# Edits to a minibinder against biotin synthase

The target was the radical SAM core domain of biotin synthase from Neorickettsia sennetsu.

Target sequence: NEVQLAMLLSVKTGGCPENCSYCPQSAHYDTGLRKEPVMHVEKVLEAAKRAVELGATRFCIGAAWRGPRGKDLDIVCEMISRIKKLGLETCASLGLLSYEQAVSLKAAGLDFYNHNIDTSQEYYSKIITTRRFSDRIETLENVAKAGLKICSGGILGMGESNEDRIKMLVELSHLSFPPESIPINKLIPIPGTPLAEKNAVDPLDFVRIIALARIMFPK

Starting binder, 64 residues: RPRLPIDIHPSPGNDPDLPPGEVEVVTPDFVDEDGRPVATVEVRYERDPDGILMVLVKRTRHRR

In silico complex, binder last:
């Protein structure tokens, strides 16, 4: 067995301008989350030091925005650099990135980028209308070209068919660089979001999708 | 071309209602056709004195 211990920290919470139907961070829904400013670098460093004390080997930061703008990229690059100097693997989920932004993050010491495609291209617009499926693919290609390792996967149980689930895996298999990892989640219905009342995924369907993924990505 | 294992795993749950310090196994259904675990994720939440939420995630990938 392989074991990984990681610490996750949201450095910008709430008020995201995207309308992802599953997401409590969206400004489009009333989920009880408050909009907060970007966290100061010193506070992030305190959390990263705590992660080291707890034995974590990876520290991941996320931001509830469409993508970093202006000084936000510089601030995050400073966070990454400081975290990296503690000896931690660095991971981020910052929304959409240009190639130039990905290069800056790589230069600052970023190792991994998390960016899900969520579902198939065909079903995507049922879930998210504030960004396109192609925007997600473009970001994945941009970060991979910049030398970042990618983590990309999706969410099951959002109303999509089993065919959509298979197509999602096919989309991931067509990426120019193989993902380092493929997270596959079940939807957690969150009160206040459009998907709050979705039914659970059939457990047999879930197992079948995992089995197919293991066949398609056989390492 | 170097081979790297592609890690197929559940992502950690994002459940804001879990109490700090509680460990949750979020992947009881992440199993093979014989019911053996493929991967497990355990999530623990911790708040600092300023109320900042930190999420500690332990992921175990089980051998195929």
């Amino acid at each position: 067995n392989e074991v990984q211990l990681a610490m996750l920290l949201s450095v910008k919470t709430g008020g995201c301008p995207e309308n992802c139907s599953y997401c409590p961070q969206s400004a489009h829904y009333d989920t009880g989350l408050r909009k907060e400013p970007v966290m100061h670098v010193e506070k992030v460093l305190e959390a990263a030091k705590r992660a080291v004390e707890l034995g974590a080997t990876r520290f991941c930061i996320g931001a509830a925005w469409r993508g970093p703008r202006g000084k936000d990229l510089d601030i995050v690059c400073e966070m990454i650099s400081r975290i990296k100097k503690l000896g931690l693997e660095t991971c981020a989920s910052l929304g959409l990135l240009s190639y130039e932004q990905a290069v800056s993050l790589k230069a600052a010491g970023l190792d991994f980028y998390n960016h899900n495609i969520d579902t198939s291209q065909e079903y995507y617009s049922k879930i998210i209308t504030t960004r396109r499926f192609s925007d997600r693919i473009e970001t994945l290609e941009n970060v991979a070209k910049a030398g970042l390792k990618i983590c990309s996967g999706g969410i099951l149980g959002m109303g999509e068919s089993n065919e959509d689930r298979i197509k999602m895996l096919v989309e991931l298999s067509h990426l120019s660089f193989p993902p380092e990892s493929i997270p596959i989640n079940k939807l957690i219905p969150i009160p206040g979001t459009p998907l709050a009342e979705k039914n659970a995924v059939d457990p047999l369907d879930f197992v079948r999708i995992i089995a197919l993924a293991r066949i398609m990505f056989p390492k | 071309r170097p081979r790297l294992p592609i890690d197929i795993h559940p992502s950690p749950g994002n459940d804001p209602d879990l109490p700090p310090g509680e460990v949750e196994v979020v992947t009881p259904d992440f199993v093979d056709e014989d019911g053996r675990p493929v991967a497990t994720v355990e999530v623990r939440y911790e708040r600092d004195p300023d109320g900042i939420l930190m999420v500690l995630v332990k992921r175990t990938r089980h051998r195929r």

The site centred on two target strands and their neighbouring helices. Binder strand 4 paired with target Glu2 to Leu8, and binder strand 1 with the stretch around target Ile182. All structures and binding outcomes here were computed, not measured. Each mutant was built from, and compared with, the parent sequence, meaning the best design at that point.

## T60K and R61Q

T60K with R61Q probably left the binder holding the target far less tightly, according to the prediction. Binder Thr60 had rested against target Asn1, and binder Arg61 had formed a salt bridge with target Glu2. Glutamine lacks that charge, a possible cause, though the mutant could not be placed reliably.

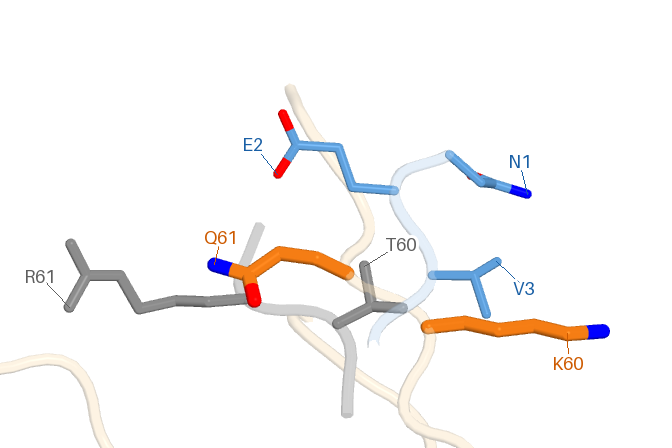
R61Q and T60K are shown with old side chains in gray, new ones in orange, and target Asn1, Glu2 and Val3 in blue. Throughout, dashed lines are the polar contacts of just the one model drawn; a bond that most other predictions lack is treated as absent in the text.

## G13I, E46D and R61K

The binder was modified through G13I, E46D and R61K, and its predicted affinity fell. Binder Gly13 had grazed target Ile188, while binder Glu46 and Arg61 had paired with target Arg50 and Glu2. Both charges survived, so shorter reach or a stiffer loop may have mattered, but the new contacts were uncertain.

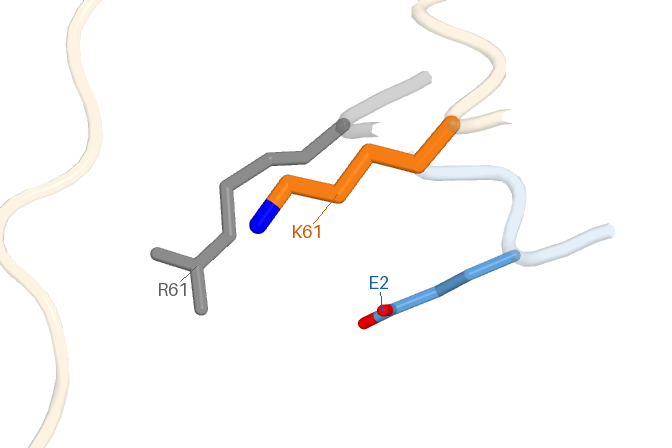
R61K is shown beside target Glu2.

## I6F

The I6F mutant underperformed the parent sequence in modelled binding. Binder Ile6 had packed against target Ile182 and Phe217. No dependable arrangement emerged, but this lone edit suggested that an aromatic ring fitted the hydrophobic patch less well than a branched aliphatic chain.

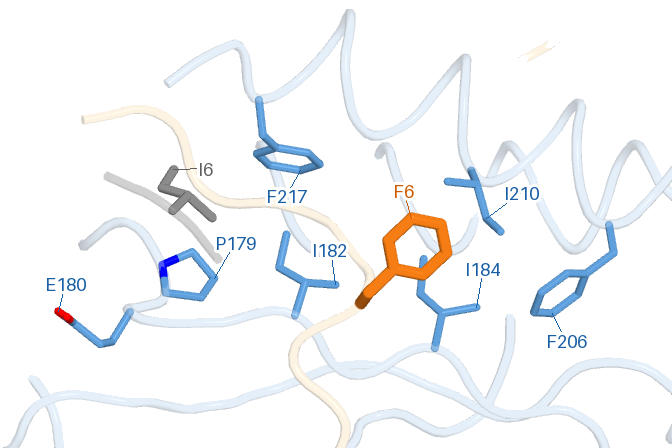
I6F is overlaid on the earlier pose near target Ile182 and Phe217.

## L4W and D48E

L4W with D48E was predicted to loosen binding. Binder Leu4 had brushed target Lys219, and binder Asp48 had bridged to target Lys43, close to the target's own Glu46. Tryptophan's bulk or a repositioned acid could have interfered, although the mutant's placement was unresolved.

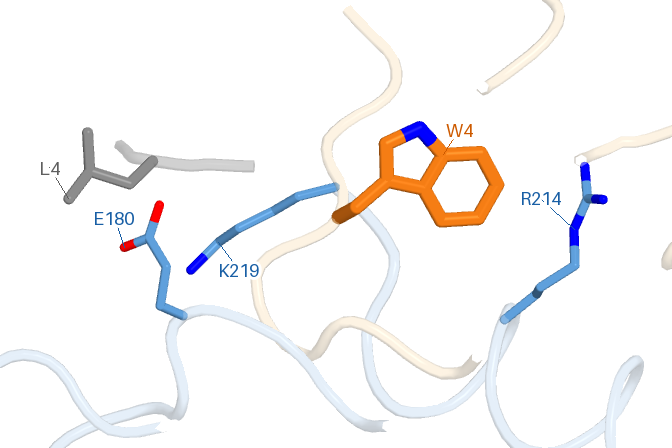
L4W is overlaid on the earlier pose near target Glu180, Arg214 and Lys219.

## D7E and I8L

With D7E and I8L, computed affinity fell sharply. Binder Asp7 had made backbone hydrogen bonds to target Glu180 and Ile182, and binder Ile8 had nestled against target Ile184, Ala213 and Arg214. Leucine favors strands less than isoleucine does, which may explain why the mutant found no clear position.

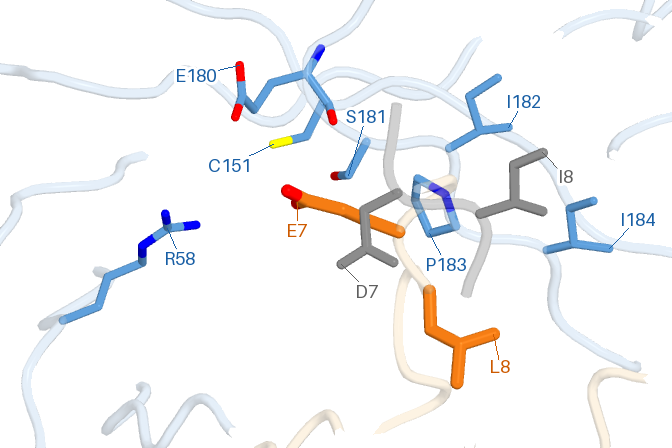
D7E and I8L are overlaid on the earlier pose along target Glu180 to Ile184.

## D7E and S11Q

Predicted binding of the mutant carrying D7E and S11Q trailed that of the parent sequence. Binder Asp7 had lain against target Ser181, and binder Ser11 had hydrogen-bonded to target Asn185. Glutamine may have been too long for serine's place, but no trustworthy geometry confirmed this.

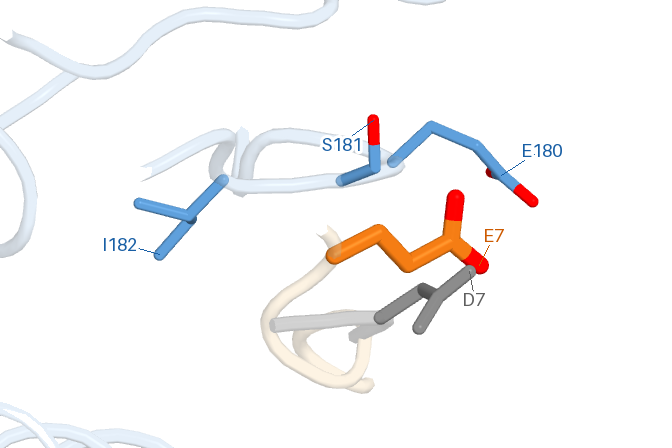
D7E is overlaid on the earlier pose beside target Glu180, Ser181 and Ile182.

## D7A, I8M and R59E

D7A, I8M and R59E were expected to leave the binder much more weakly bound. They altered both pairing strands, replacing binder Asp7 and Ile8 along with Arg59, whose side chain had hydrogen-bonded to target Gln4. The complex was too uncertain to single out a cause.

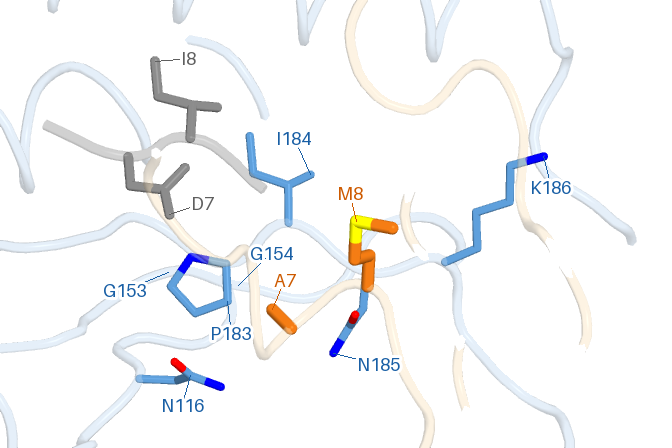
I8M and D7A are overlaid on the earlier pose near target Pro183 to Lys186.

## H9Y, D29W and V31L

After H9Y, D29W and V31L, modelled affinity dropped steeply. Binder His9 had hydrogen-bonded to target Ser181, binder Asp29 had bridged to target Lys186, and binder Val31 had skimmed target Val207 and Ile210. Trading polar partners for large rings plausibly hurt, though the new contacts could not be established.

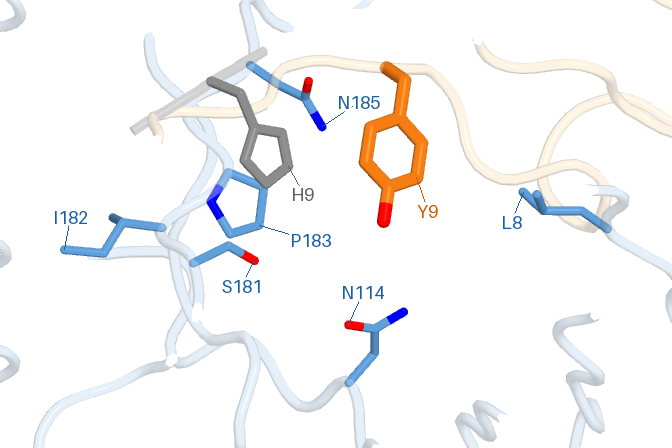
H9Y is overlaid on the earlier pose near target Ser181, Pro183 and Asn185.

## F30Y and L56A

The F30Y and L56A mutant fell short of the parent sequence in predicted binding. Binder Phe30 had sat among target Ile184, Phe206 and Ile210, and binder Leu56 against target Leu5 and Met7. The mutant's position was doubtful, but adding a hydroxyl to one oily patch or removing bulk from the other could have been costly.

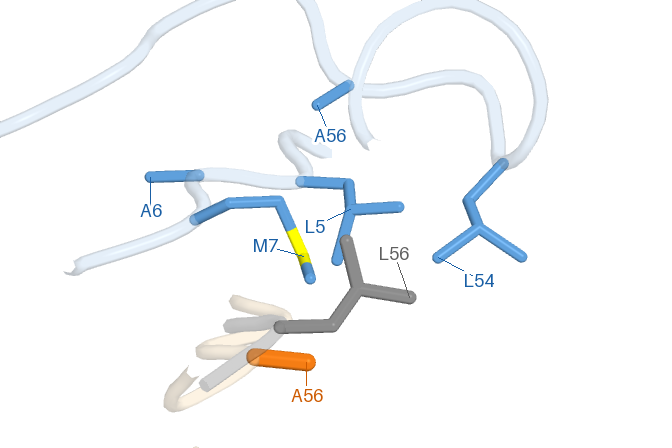
L56A is shown with target Leu5, Met7 and Leu54.

## P28E and V55T

P28E with V55T probably tightened binding, as modelled, and both edits entered the parent sequence. Binder Pro28 had lacked a steady partner, whereas Glu28 formed a salt bridge with target Lys186. Binder Thr55, branched like valine, kept the backbone bond to target Leu8.

The binder also shifted. Its Asp15, Met54 and Leu56 gained packing against target Leu33, Arg50 and Leu54 respectively, while its Ile6 and Asp7 lost theirs. The salt bridge was an attractive explanation, but neither edit was tested alone.

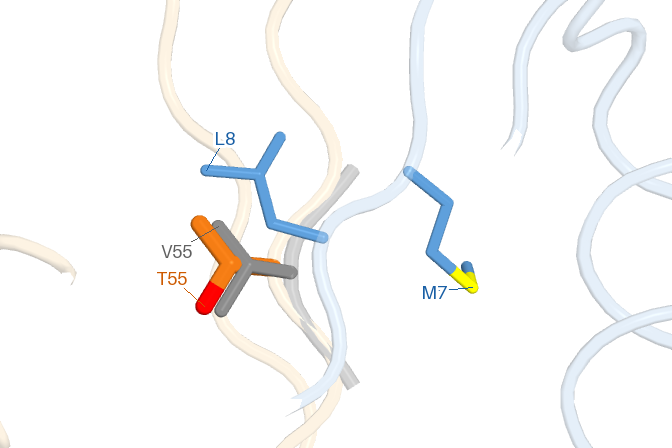
V55T is shown beside target Met7 and Leu8.

## D32I

The binder was changed through D32I, and its computed affinity declined. Binder Asp32 had lightly touched target Val207, and isoleucine found no lasting partner. The binder moved, restoring packing at its Ile6 and Asp7 but losing some against target Leu33, Leu5 and Glu2. The hydrophobic residue apparently offered nothing to offset those losses.

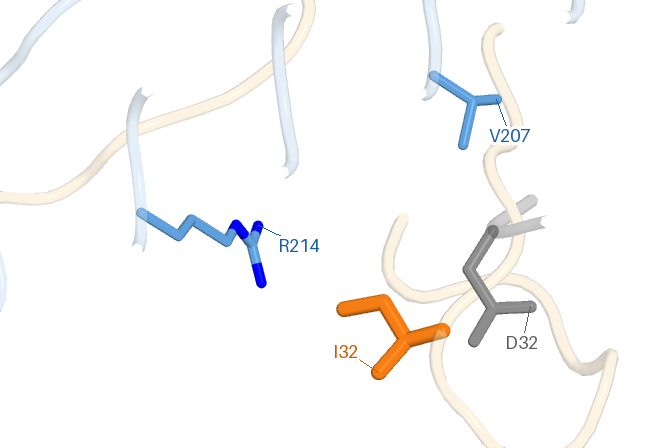
D32I is shown with target Val207 and Arg214.

## D32G, L53Y and R61K

The mutant with D32G, L53Y and R61K lagged far behind the parent sequence in predicted binding. Binder Asp32 and Leu53 had made only glancing contacts, whereas binder Arg61 had bridged to target Glu2. Losing arginine or loosening the loop with glycine may have contributed, but no credible complex was available to tell.

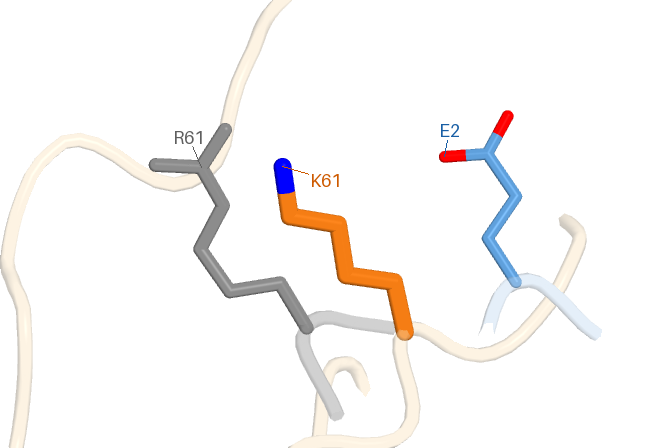
R61K is shown next to target Glu2.

## L4I, D7E and H9R

L4I, D7E and H9R were predicted to strengthen binding, and all were carried forward. In the shifted parent, these positions had scarcely engaged the target. Now binder Ile4 packed against target Ser181, Ile182 and Phe217, and binder Glu7 hydrogen-bonded to target Ser181 and paired its backbone with target Ile182 and Ile184. Binder Arg9 lay against target Pro183, despite the like charge of target Arg58 nearby.

Glu7 had thus taken the role of the starting binder's His9, suggesting that strand 1 had slid by two residues. D7E had also appeared in mutants predicted to bind worse, so any value it had likely depended on context.

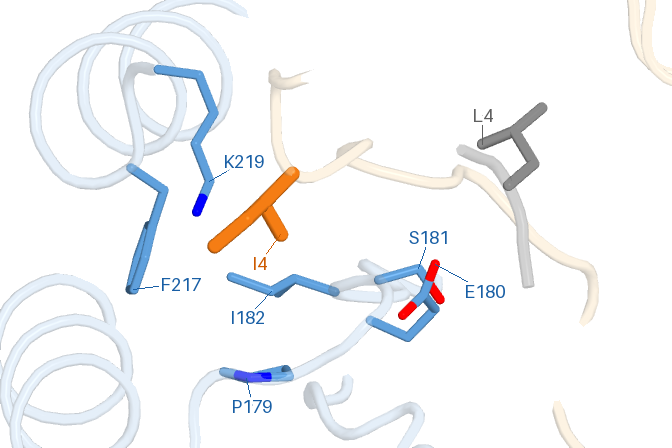
L4I is shown near target Ser181, Ile182 and Phe217, with the old binder overlaid on the new pose.

## T55V and R59V

With T55V and R59V, expected affinity fell. Both positions kept their backbone bonds, but binder Val59 could not replace arginine's side-chain hydrogen bond to target Gln4. Binder Ser11 and Asp15 also lost contacts with target Ile188 and Leu33, so the cost may have been spread across the interface.

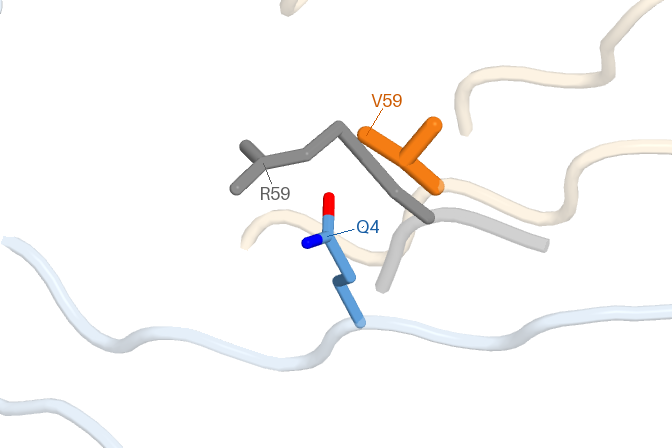
R59V is shown beside target Gln4.

## E46N, K58G and R63K

Modelled binding of the E46N, K58G and R63K mutant was far below that of the parent sequence. Binder Glu46 had bridged to target Arg50, binder Lys58 had covered target Val3 and Leu5, and binder Arg63 had sat near target Arg214. Asparagine removes the charge and glycine tends to destabilize strands, perhaps explaining why no convincing complex formed.

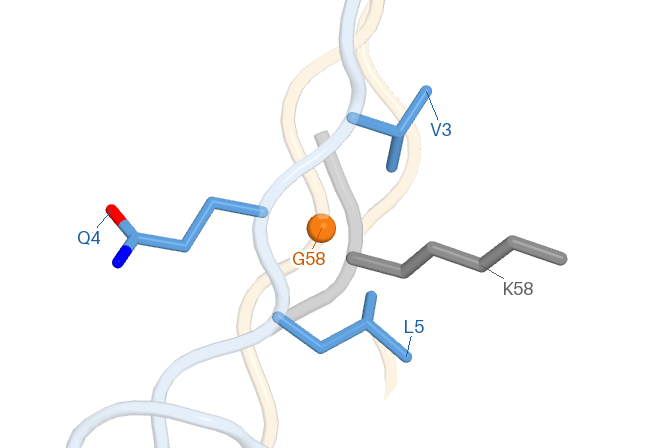
K58G is shown with target Val3, Gln4 and Leu5.

## P10L

P10L probably left the binder more tightly bound, by the prediction, and was kept. Binder Pro10 had only grazed target Asn185 and Ile188, whereas Leu10 packed against target Lys186 and Ile188. Leucine adds hydrophobic reach and removes proline's backbone constraint, and either could have helped strand 1. Binder Arg9 gained contact with target Asn185. Binder Arg59 lost its side-chain bond to target Gln4, which therefore seemed dispensable.

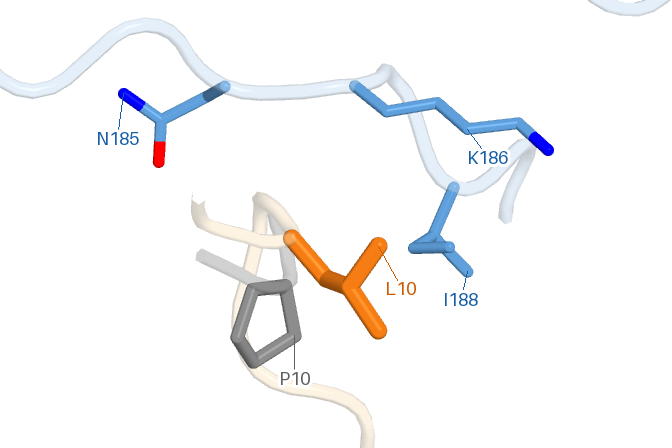
P10L is shown with target Asn185, Lys186 and Ile188.

## E46M, K58S and T60Y

Once E46M, K58S and T60Y were introduced, predicted affinity plunged. The original binder residues had met target Arg50, the Val3 and Leu5 pair, and Asn1, respectively. Methionine cannot form a salt bridge and serine offers little packing surface, though the mutant's own contacts remained unclear.

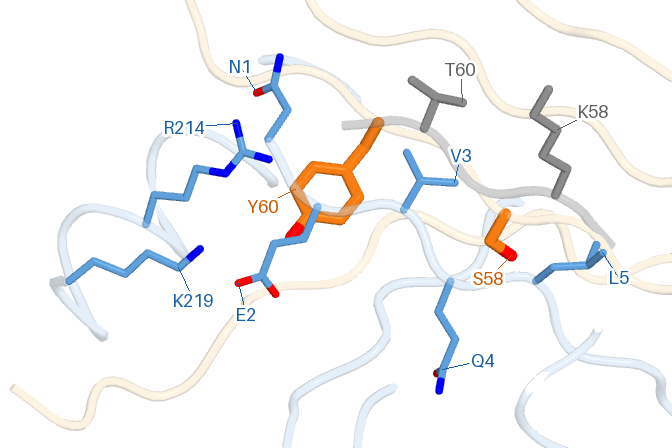
T60Y and K58S are shown along target Asn1 to Leu5.

## The final design and what the target wants

The best design carried L4I, D7E, H9R, P10L, P28E and V55T. It was predicted to bind far better than the start, with a confidently modelled interface.

Final sequence: RPRIPIEIRLSPGNDPDLPPGEVEVVTEDFVDEDGRPVATVEVRYERDPDGILMTLVKRTRHRR

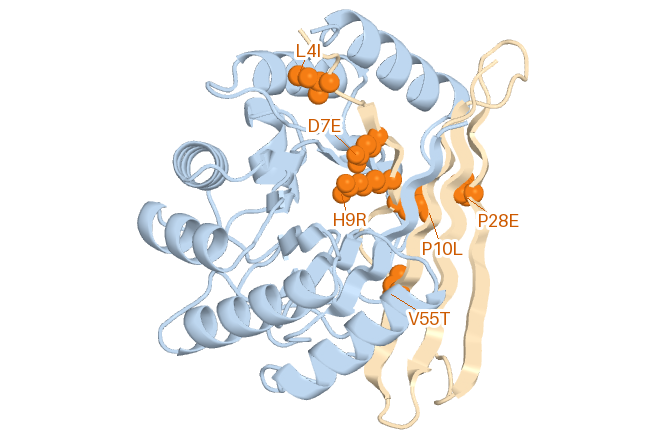
The final complex is shown with the target in pale blue, the binder in pale orange, and side chains that differ from the start as orange spheres.

The predictions favored backbone pairing with both target strands. Along binder strand 1 and the loop before it, they favored aliphatic side chains at positions 4, 6, 8 and 10, covering target Ile182, Phe217, Ile210, Phe206 and Ile188. These alternated with polar binder Glu7, Arg9 and Ser11. Nearby, the preferred binder had an acid at position 28 for target Lys186 and Phe30 against target Phe206.

On strand 4, the favored design kept binder Met54, Leu56 and the long chain of Lys58 over target Met7, Leu5 and Val3. It also kept binder acids at 46, 48 and 50 facing target Arg50 and Lys43, and arginines at 61 and 63 by target Glu2.

The predictions disfavored phenylalanine at binder position 6 and isoleucine at 32, each tested alone. They also argued against shortening Lys58 or replacing Ile8, Glu46 or Arg61 in the binder, though less firmly, because those edits always came with others.